Substitutions in a nanobody designed against uL23

The target is large ribosomal subunit protein uL23 from the Terrabacteria group, possibly one domain of it: MEARDILKRPVITELSSEQMAEQKYTFEVDTRANKTEVKNAVETIFGVKVEKVNIMNYKGKKKRVGRYTGLTNKRRKAVVTLAEGEIELFEM

The starting nanobody, numbered sequentially along its chain, is: QVQLVESGGGLVQAGGSLRLSCAASESIDDFYVIGWFRQAPGPEREFVATISILFGRTYYRNSVKGRFTISRDNAKNTVYLQMNNMKPEDTAVYYCAAALKYTIYRPERYDYWGQGTQVTVSS

Co-folded model of the target and the binder:
């Protein structure tokens, strides 16, 4: 899986914006991506060194269609802590 | 060999509009970002606007936000900078730049640069 396919988008919230001061960045990632793949993708795309990756899985919501119950879209997020460098997600 | 060619510069009255074009010799989808920088007399190129190909987002220097719009036309391998309500402080040589690593506002991280096009805003 290519680096571009692993990182879907940056996740920008009040919390994740505050965490950038601590060199922590949050991304939505491919639901199949593991910590190593996320680390390598971030290092390749941004030219940084990653200290650690924390993965968070979000289950879909239950949804009924007729007599069937299923889950909506699953999401995977990663909080990436940098050892070196910075990631430019905003204008200065 | 990647080439970026700017066009659309010139003289405009304060309050006027210009549209700059940056034609790429390769598909713009080969880059992570394409953006515009400008240089008035002085040593540094100033960030103006960047379009993230990777994330589909646009970024602007605060002083141009709401006046300038960056956009792209994939069929023409071209990125545009629409400059409205122009001011004398917008006078500069404008450069198109592209990068193979993700960056927004640091010119030293951009890999390819056009020749520049002069924009002059008269009062």
């Amino acid at each position: 899986m290519e680096a571009r396919d692993i990182l879907k988008r940056p996740v920008i919230t009040e919390l994740s914006s505050e965490q950038m001061a601590e060199q922590k960045y949050t991304f939505e990632v491919d639901t199949r991506a593991n910590k190593t793949e996320v680390k390598n993708a971030v290092e390749t795309i941004f030219g940084v060194k990653v200290e650690k990756v924390n993965i968070m899985n979000y289950k879909g919501k239950k949804k009924r269609v007729g007599r069937y119950t299923g889950l909506t879209n699953k999401r995977r997020k990663a909080v990436v802590t940098l050892a070196e460098g910075e990631i430019e997600l905003f204008e200065m | 060999q990647v080439q970026l060619v700017e066009s659309g510069g010139g003289l405009v009255q304060a309050g006027g509009s210009l549209r700059l074009s940056c034609a790429a010799s390769e598909s713009i989808d080969d880059f992570y970002v394409i953006g515009w920088f400008r240089q008035a007399p002085g040593p540094e190129r100033e960030f103006v606007a960047t379009i993230s190909i990777l994330f589909g987002r646009t970024y602007y220097r605060n002083s141009v936000k709401g006046r300038f719009t960056i956009s792209r036309d994939n069929a023409k391998n071209t990125v545009y900078l629409q400059m409205n309500n122009m001011k004398p402080e917008d006078t500069a040589v404008y450069y198109c730049a592209a990068a193979l690593k993700y960056t927004i506002y640091r010119p030293e991280r951009y890999d390819y640069w056009g020749q520049g096009t002069q924009v002059t805003v008269s009062s």

Every structure and outcome here comes from computer prediction, not from laboratory measurement.

1. The starting design is the first reference. Its L54, in CDR2, rests against target R4 and I45, while I104, in CDR3, contacts target E88, L89 and F90. What follows from L to W at position 54 and I to M at position 104? Prediction: The variant underperforms in silico, with no reliable pose. Either side chain may fit its site poorly.

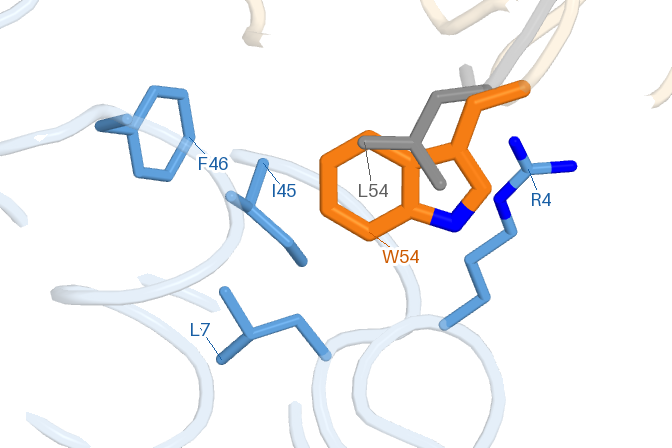
L to W at position 54 near target R4 and I45, with the old side chain gray, the new orange and target residues blue, as in all close-ups. Throughout, dashed lines are the polar contacts of just the one model drawn; the text counts only contacts that most of the models share.

2. Beside L54, binder F55 lies against target K8, R9, P10 and F46. How do L to A at position 54 and F to E at position 55 fare? Prediction: Computed affinity decreases sharply, and placement becomes uncertain. Both substitutions remove nonpolar surface, which probably outweighs any attraction between glutamate and the basic target residues.

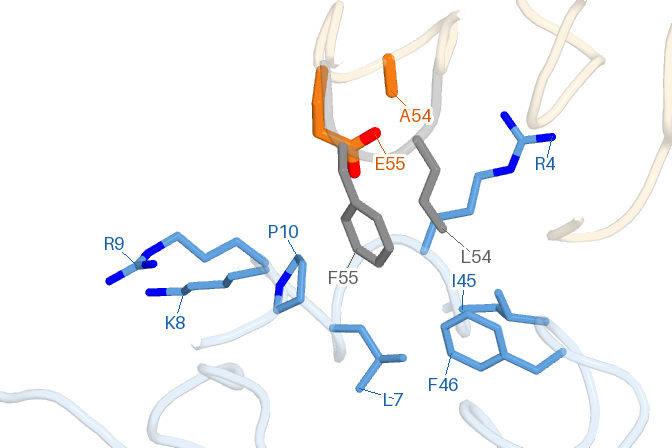
A54 and E55, overlaid on the reference pose, near target R4, P10 and F46.

3. In CDR3, A99 has no consistent target contact, and K101 grazes target T44, I45 and G47. What comes of A to G at position 99 and K to R at position 101? Prediction: Modelled affinity increases greatly, and this variant becomes the reference. G99 remains out of contact and R101 only brushes I45, so contacts do not explain the gain.

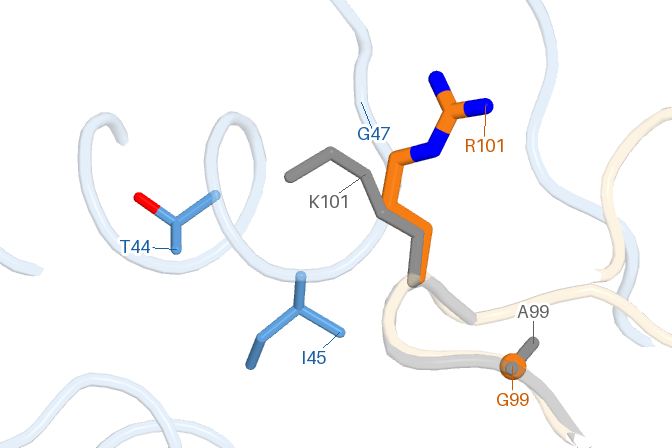
G99 and R101 with target T44, I45 and G47.

4. Binder Y59, in CDR2, touches target E91. Y105, in CDR3, lies against target E88, E91 and M92, its backbone hydrogen-bonded to E88. What about Y to Q at position 59 and Y to R at position 105? Prediction: Expected affinity decreases. Both keep their contacts, and R105 adds a salt bridge to E88 and a bond to the target F90 backbone. Binder Y102 loses packing against target I45, however, suggesting a cost elsewhere.

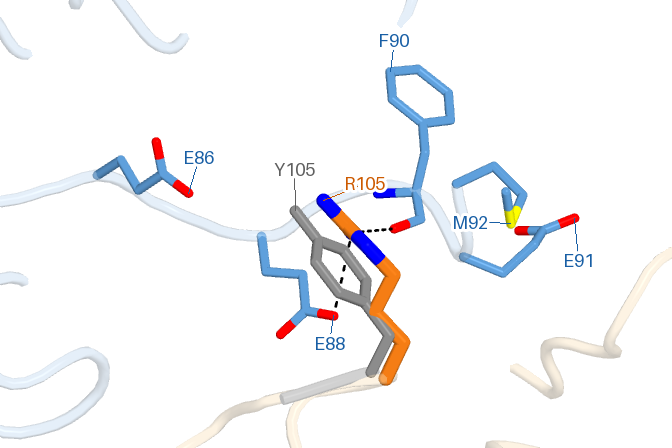
Y to R at position 105, near target E88, F90 and E91.

5. Binder F55 covers the target's K8 to P10 strand, and Y105 meets its E88, E91 and M92. How do F to I at position 55 and Y to N at position 105 compare? Prediction: They underperform badly in silico, leaving no dependable pose. Branched isoleucine may be a poor replacement for a flat ring, though N105 could contribute.

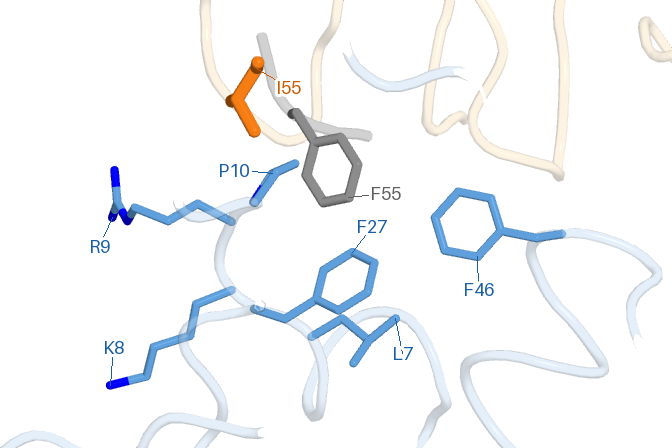
F to I at position 55, near target K8, P10 and F46.

6. Y32, in CDR1, leans on target R4 and I45, and binder I104 on target E88 to F90. What happens with Y to R at position 32 and I to V at position 104? Prediction: Computed affinity decreases steeply, and the pose is unresolved. Arginine may be repelled by R4, while valine offers less surface for packing.

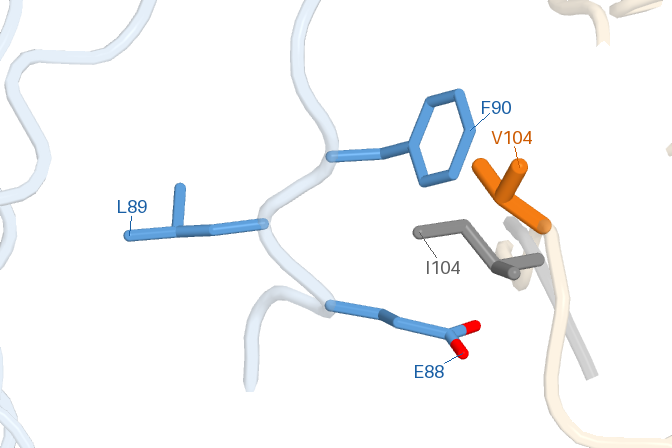
I to V at position 104, near target E88, L89 and F90.

7. Binder Y59 contacts target E91. R109, in CDR3, bonds to the target F46 backbone and forms a salt bridge with E88. What do Y to F at position 59 and R to T at position 109 bring? Prediction: The result is a large decrease in modelled affinity. F59 adds contact with target F90, but T109 disengages and binder T103, I104 and Y105 each lose an interaction. Arginine's reach may help anchor CDR3.

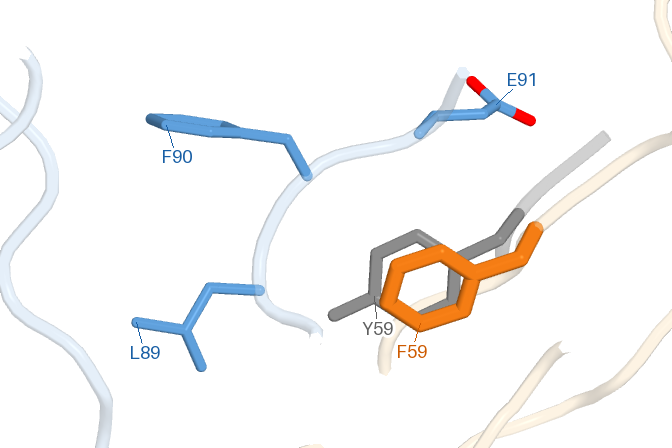
Y to F at position 59, near target F90 and E91.

8. D30, in CDR1, now only skims target R4, while binder Y105 sits by target E88 and E91. Where do D to G at position 30 and Y to E at position 105 lead? Prediction: The variant underperforms severely in silico and has no trustworthy placement. Repulsion among the glutamates is plausible, although G30 may also matter.

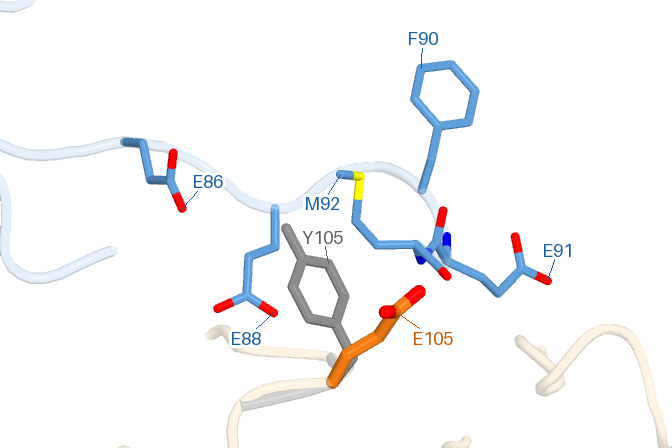
Y to E at position 105, overlaid on the reference pose, near target E88 and E91.

9. Binder Y32 meets target R4 and I45, and R57, in CDR2, grazes target P10 and I12. What follows Y to F at position 32 and R to L at position 57? Prediction: Expected affinity increases, making this the reference. F32 keeps both contacts, L57 settles against P10, and binder F55 also reaches target L7 and F27. A more continuous nonpolar surface may be responsible.

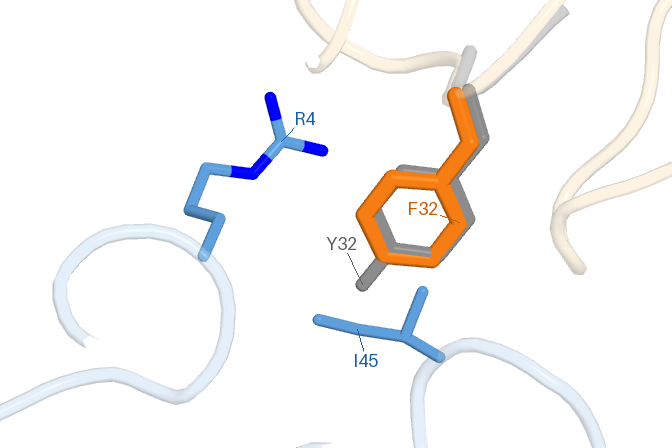
Y to F at position 32, near target R4 and I45.

10. The backbone of D29, in CDR1, hydrogen-bonds to target R4, and T103, in CDR3, bonds to target E88. How do D to S at position 29 and T to P at position 103 perform? Prediction: Computed affinity decreases greatly. Both bonds vanish, as do binder I104's contact with target F90 and R109's with F46. Proline cannot donate a hydrogen bond and may distort CDR3.

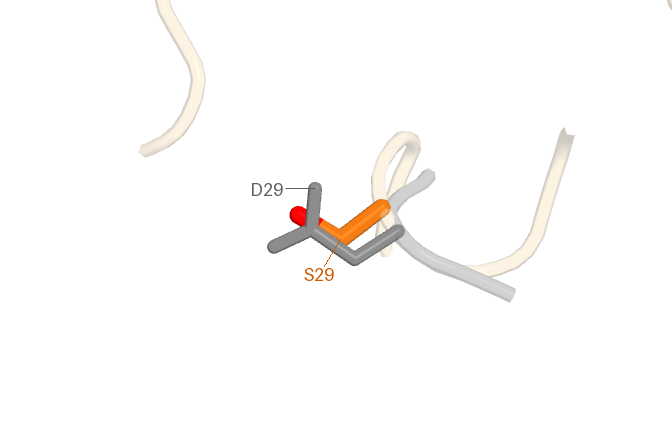
D to S at position 29, with no target residue close enough to draw.

11. F31, in CDR1, brushes target R4, while binder F55 spans target L7 to P10, F27 and F46. What results from F to Q at position 31 and F to D at position 55? Prediction: The pair underperforms heavily in silico, without a credible pose. A small, charged aspartate probably cannot cover this largely nonpolar patch.

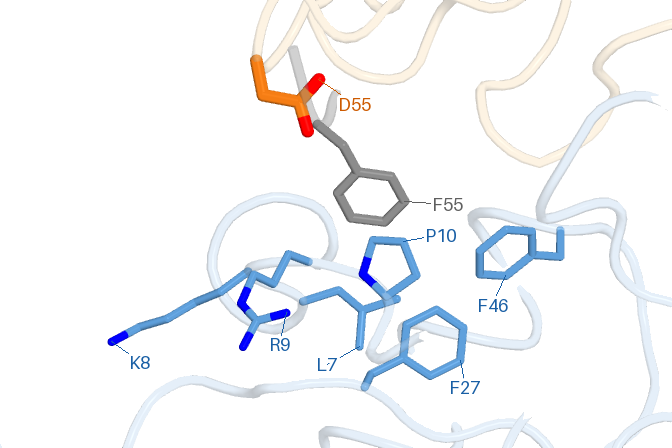
F to D at position 55, overlaid on the reference pose, near target L7, F27 and F46.

12. Binder F31 skims target R4. Y102, in CDR3, lies against target I45 and F46, with a backbone-to-backbone bond to I45. What about F to Y at position 31 and Y to L at position 102? Prediction: Modelled affinity decreases. Local contacts persist, but binder F55 loses target F27 and F46, and framework F47 loses target E91. The binder may sit slightly differently.

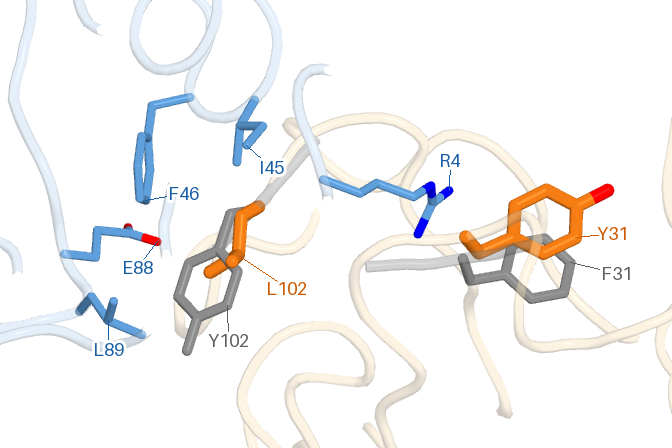
Y31 and L102 with target R4, I45 and F46.

13. Binder Y59 touches target E91, and R109 bonds to the target F46 backbone. How do Y to A at position 59 and R to S at position 109 fare? Prediction: A steep decrease in expected affinity follows. S109 makes no lasting contact. A59 and several other binder residues meet target F90, but F47, Y60 and Y105 lose E91, suggesting that the target's tail rearranges unfavorably.

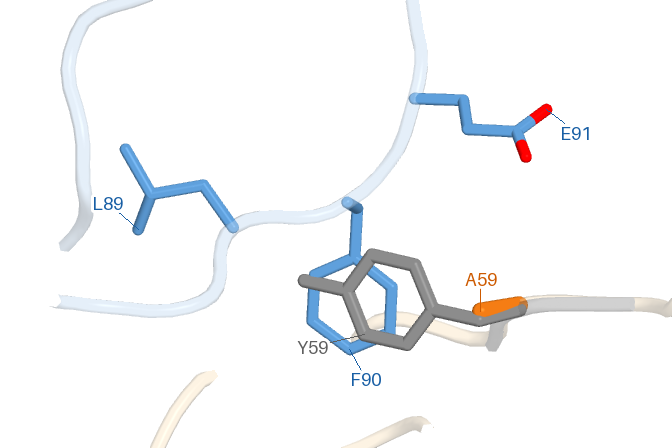
Y to A at position 59, near target F90 and E91.

14. Binder F55 occupies the patch around target P10, and Y59 adjoins target E91. What comes of F to I at position 55 with Y to D at position 59? Prediction: This variant greatly underperforms in silico, and its pose is uncertain. The ring at 55 is again missing, and D59 may repel E91.

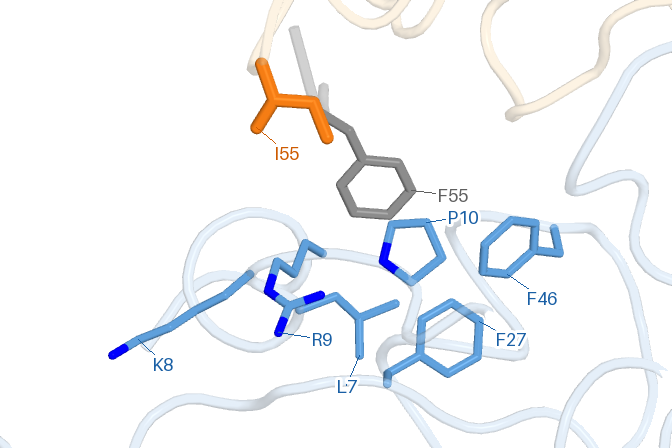
F to I at position 55, overlaid on the reference pose, near target P10, F27 and F46.

15. Binder Y59 rests on target E91, and Y102 on target I45 and F46. What happens with Y to R at position 59 and Y to A at position 102? Prediction: Computed affinity decreases sharply. R59 bonds to the target L89 backbone instead of meeting E91. A102 keeps only F46, and binder L54 also loses I45, so alanine may leave this helical surface underfilled.

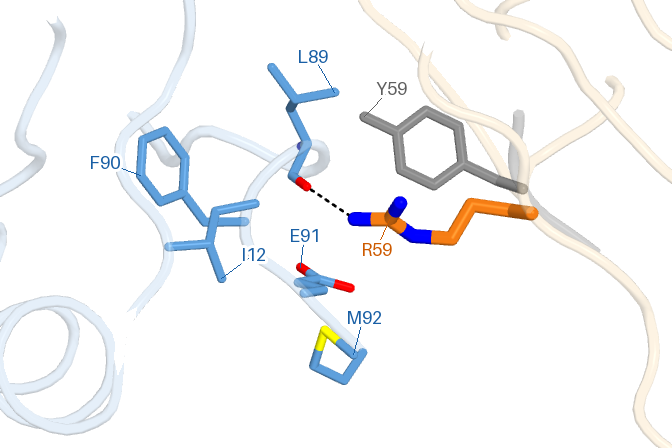
Y to R at position 59, near target L89 and E91.

16. Binder F55 and I104 contact nonpolar target residues, including F46 and L89 respectively. What do F to L at position 55 and I to K at position 104 yield? Prediction: Modelled affinity decreases greatly, with no reliable placement. Leucine may cover less than the ring, and lysine's charge may be ill suited beside L89 and F90.

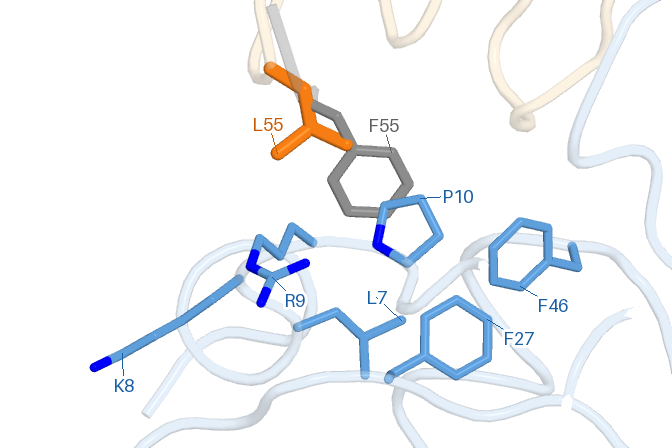
F to L at position 55, overlaid on the reference pose, near target P10, F27 and F46.

17. G56, in CDR2, has no regular target contact, while binder Y105 lies against target E88, E91 and M92. How do G to D at position 56 and Y to S at position 105 compare? Prediction: The variant outperforms the reference in silico and replaces it. S105 gives up the ring's packing but bonds to E88 through both backbone and side chain, and binder I104 gains E91. Its short hydroxyl side chain may suit E88, though D56, still out of contact, could act indirectly.

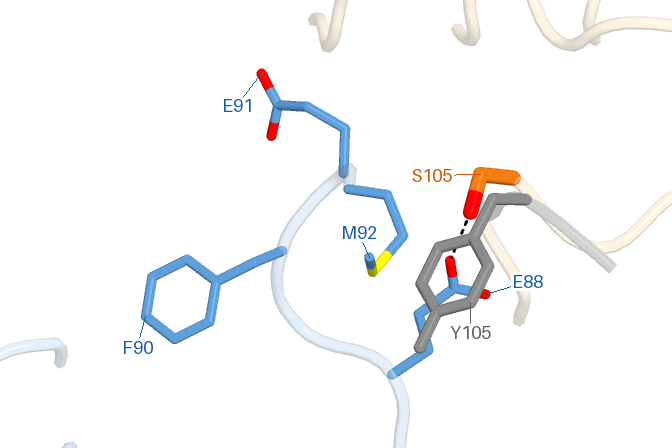
Y to S at position 105, near target E88 and E91.

18. I53, in CDR2, makes no consistent target contact, and binder T103 bonds to target E88. What follows I to L at position 53 and T to R at position 103? Prediction: Expected affinity is essentially unchanged, so the reference stays. L53 remains uninvolved, and R103 bonds to the target F46 backbone instead. Binder F31 and R101 gain contacts while F55 loses F46, perhaps an even trade.

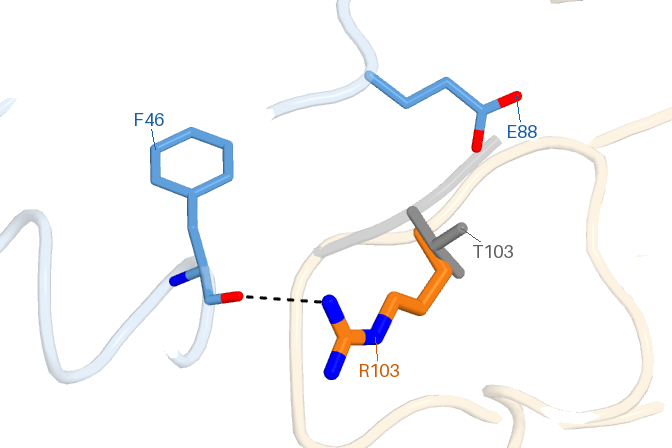
T to R at position 103, near target F46 and E88.

19. Binder L54 rests against target R4 and I45, and R101 brushes I45. What results from L to V at position 54 and R to K at position 101? Prediction: Computed affinity decreases greatly. V54 only grazes its partners, K101 still skims I45, and binder F55 loses target F27. Valine may be too short, though K101 also undoes part of variant 3.

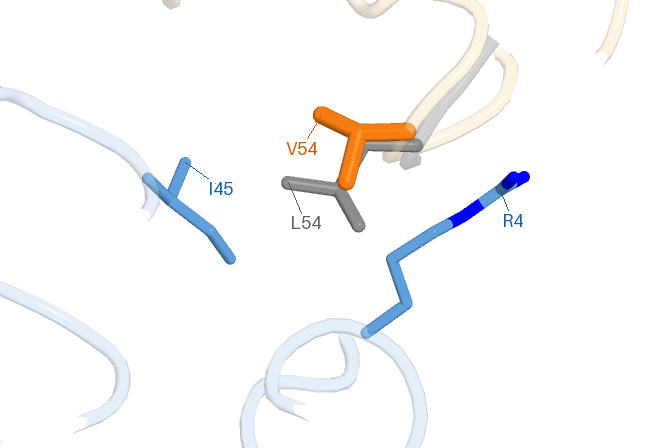
L to V at position 54, near target R4 and I45.

The best design is variant 17, which carries forward the substitutions of variants 3 and 9. It far outperforms the start in silico and has a confidently modelled interface: QVQLVESGGGLVQAGGSLRLSCAASESIDDFFVIGWFRQAPGPEREFVATISILFDLTYYRNSVKGRFTISRDNAKNTVYLQMNNMKPEDTAVYYCAAGLRYTISRPERYDYWGQGTQVTVSS

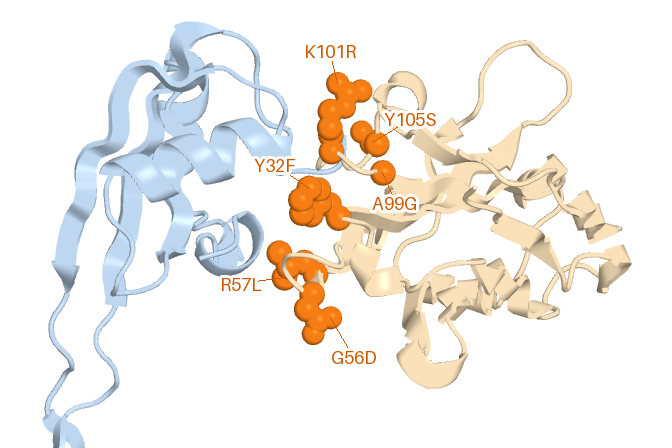
The final complex, with the target pale blue, the binder pale orange and side chains differing from the start as orange spheres.

Since substitutions came in pairs, preferences at single positions are inferences. The predictions favor nonpolar coverage of the target's helical and strand surfaces: binder F32 and L54 against R4 and I45, aromatic F55 across L7 to P10, F27 and F46, L57 on P10, and Y102 against I45 and F46.

Along the target's acidic tail, they favor hydrogen-bond donors at binder positions 103 and 105, R106 paired with E86 and E88, and nonpolar I104 against L89 and F90. Binder F47, Y59, Y60 and K65 hold target E91, while long R109 reaches the target F46 backbone. G99 and R101 are favored together despite little direct contact.

The predictions discourage replacing F55, resizing L54, changing Y59 or I104, shortening R109, putting proline at 103, or placing acidic side chains beside target E88 and E91.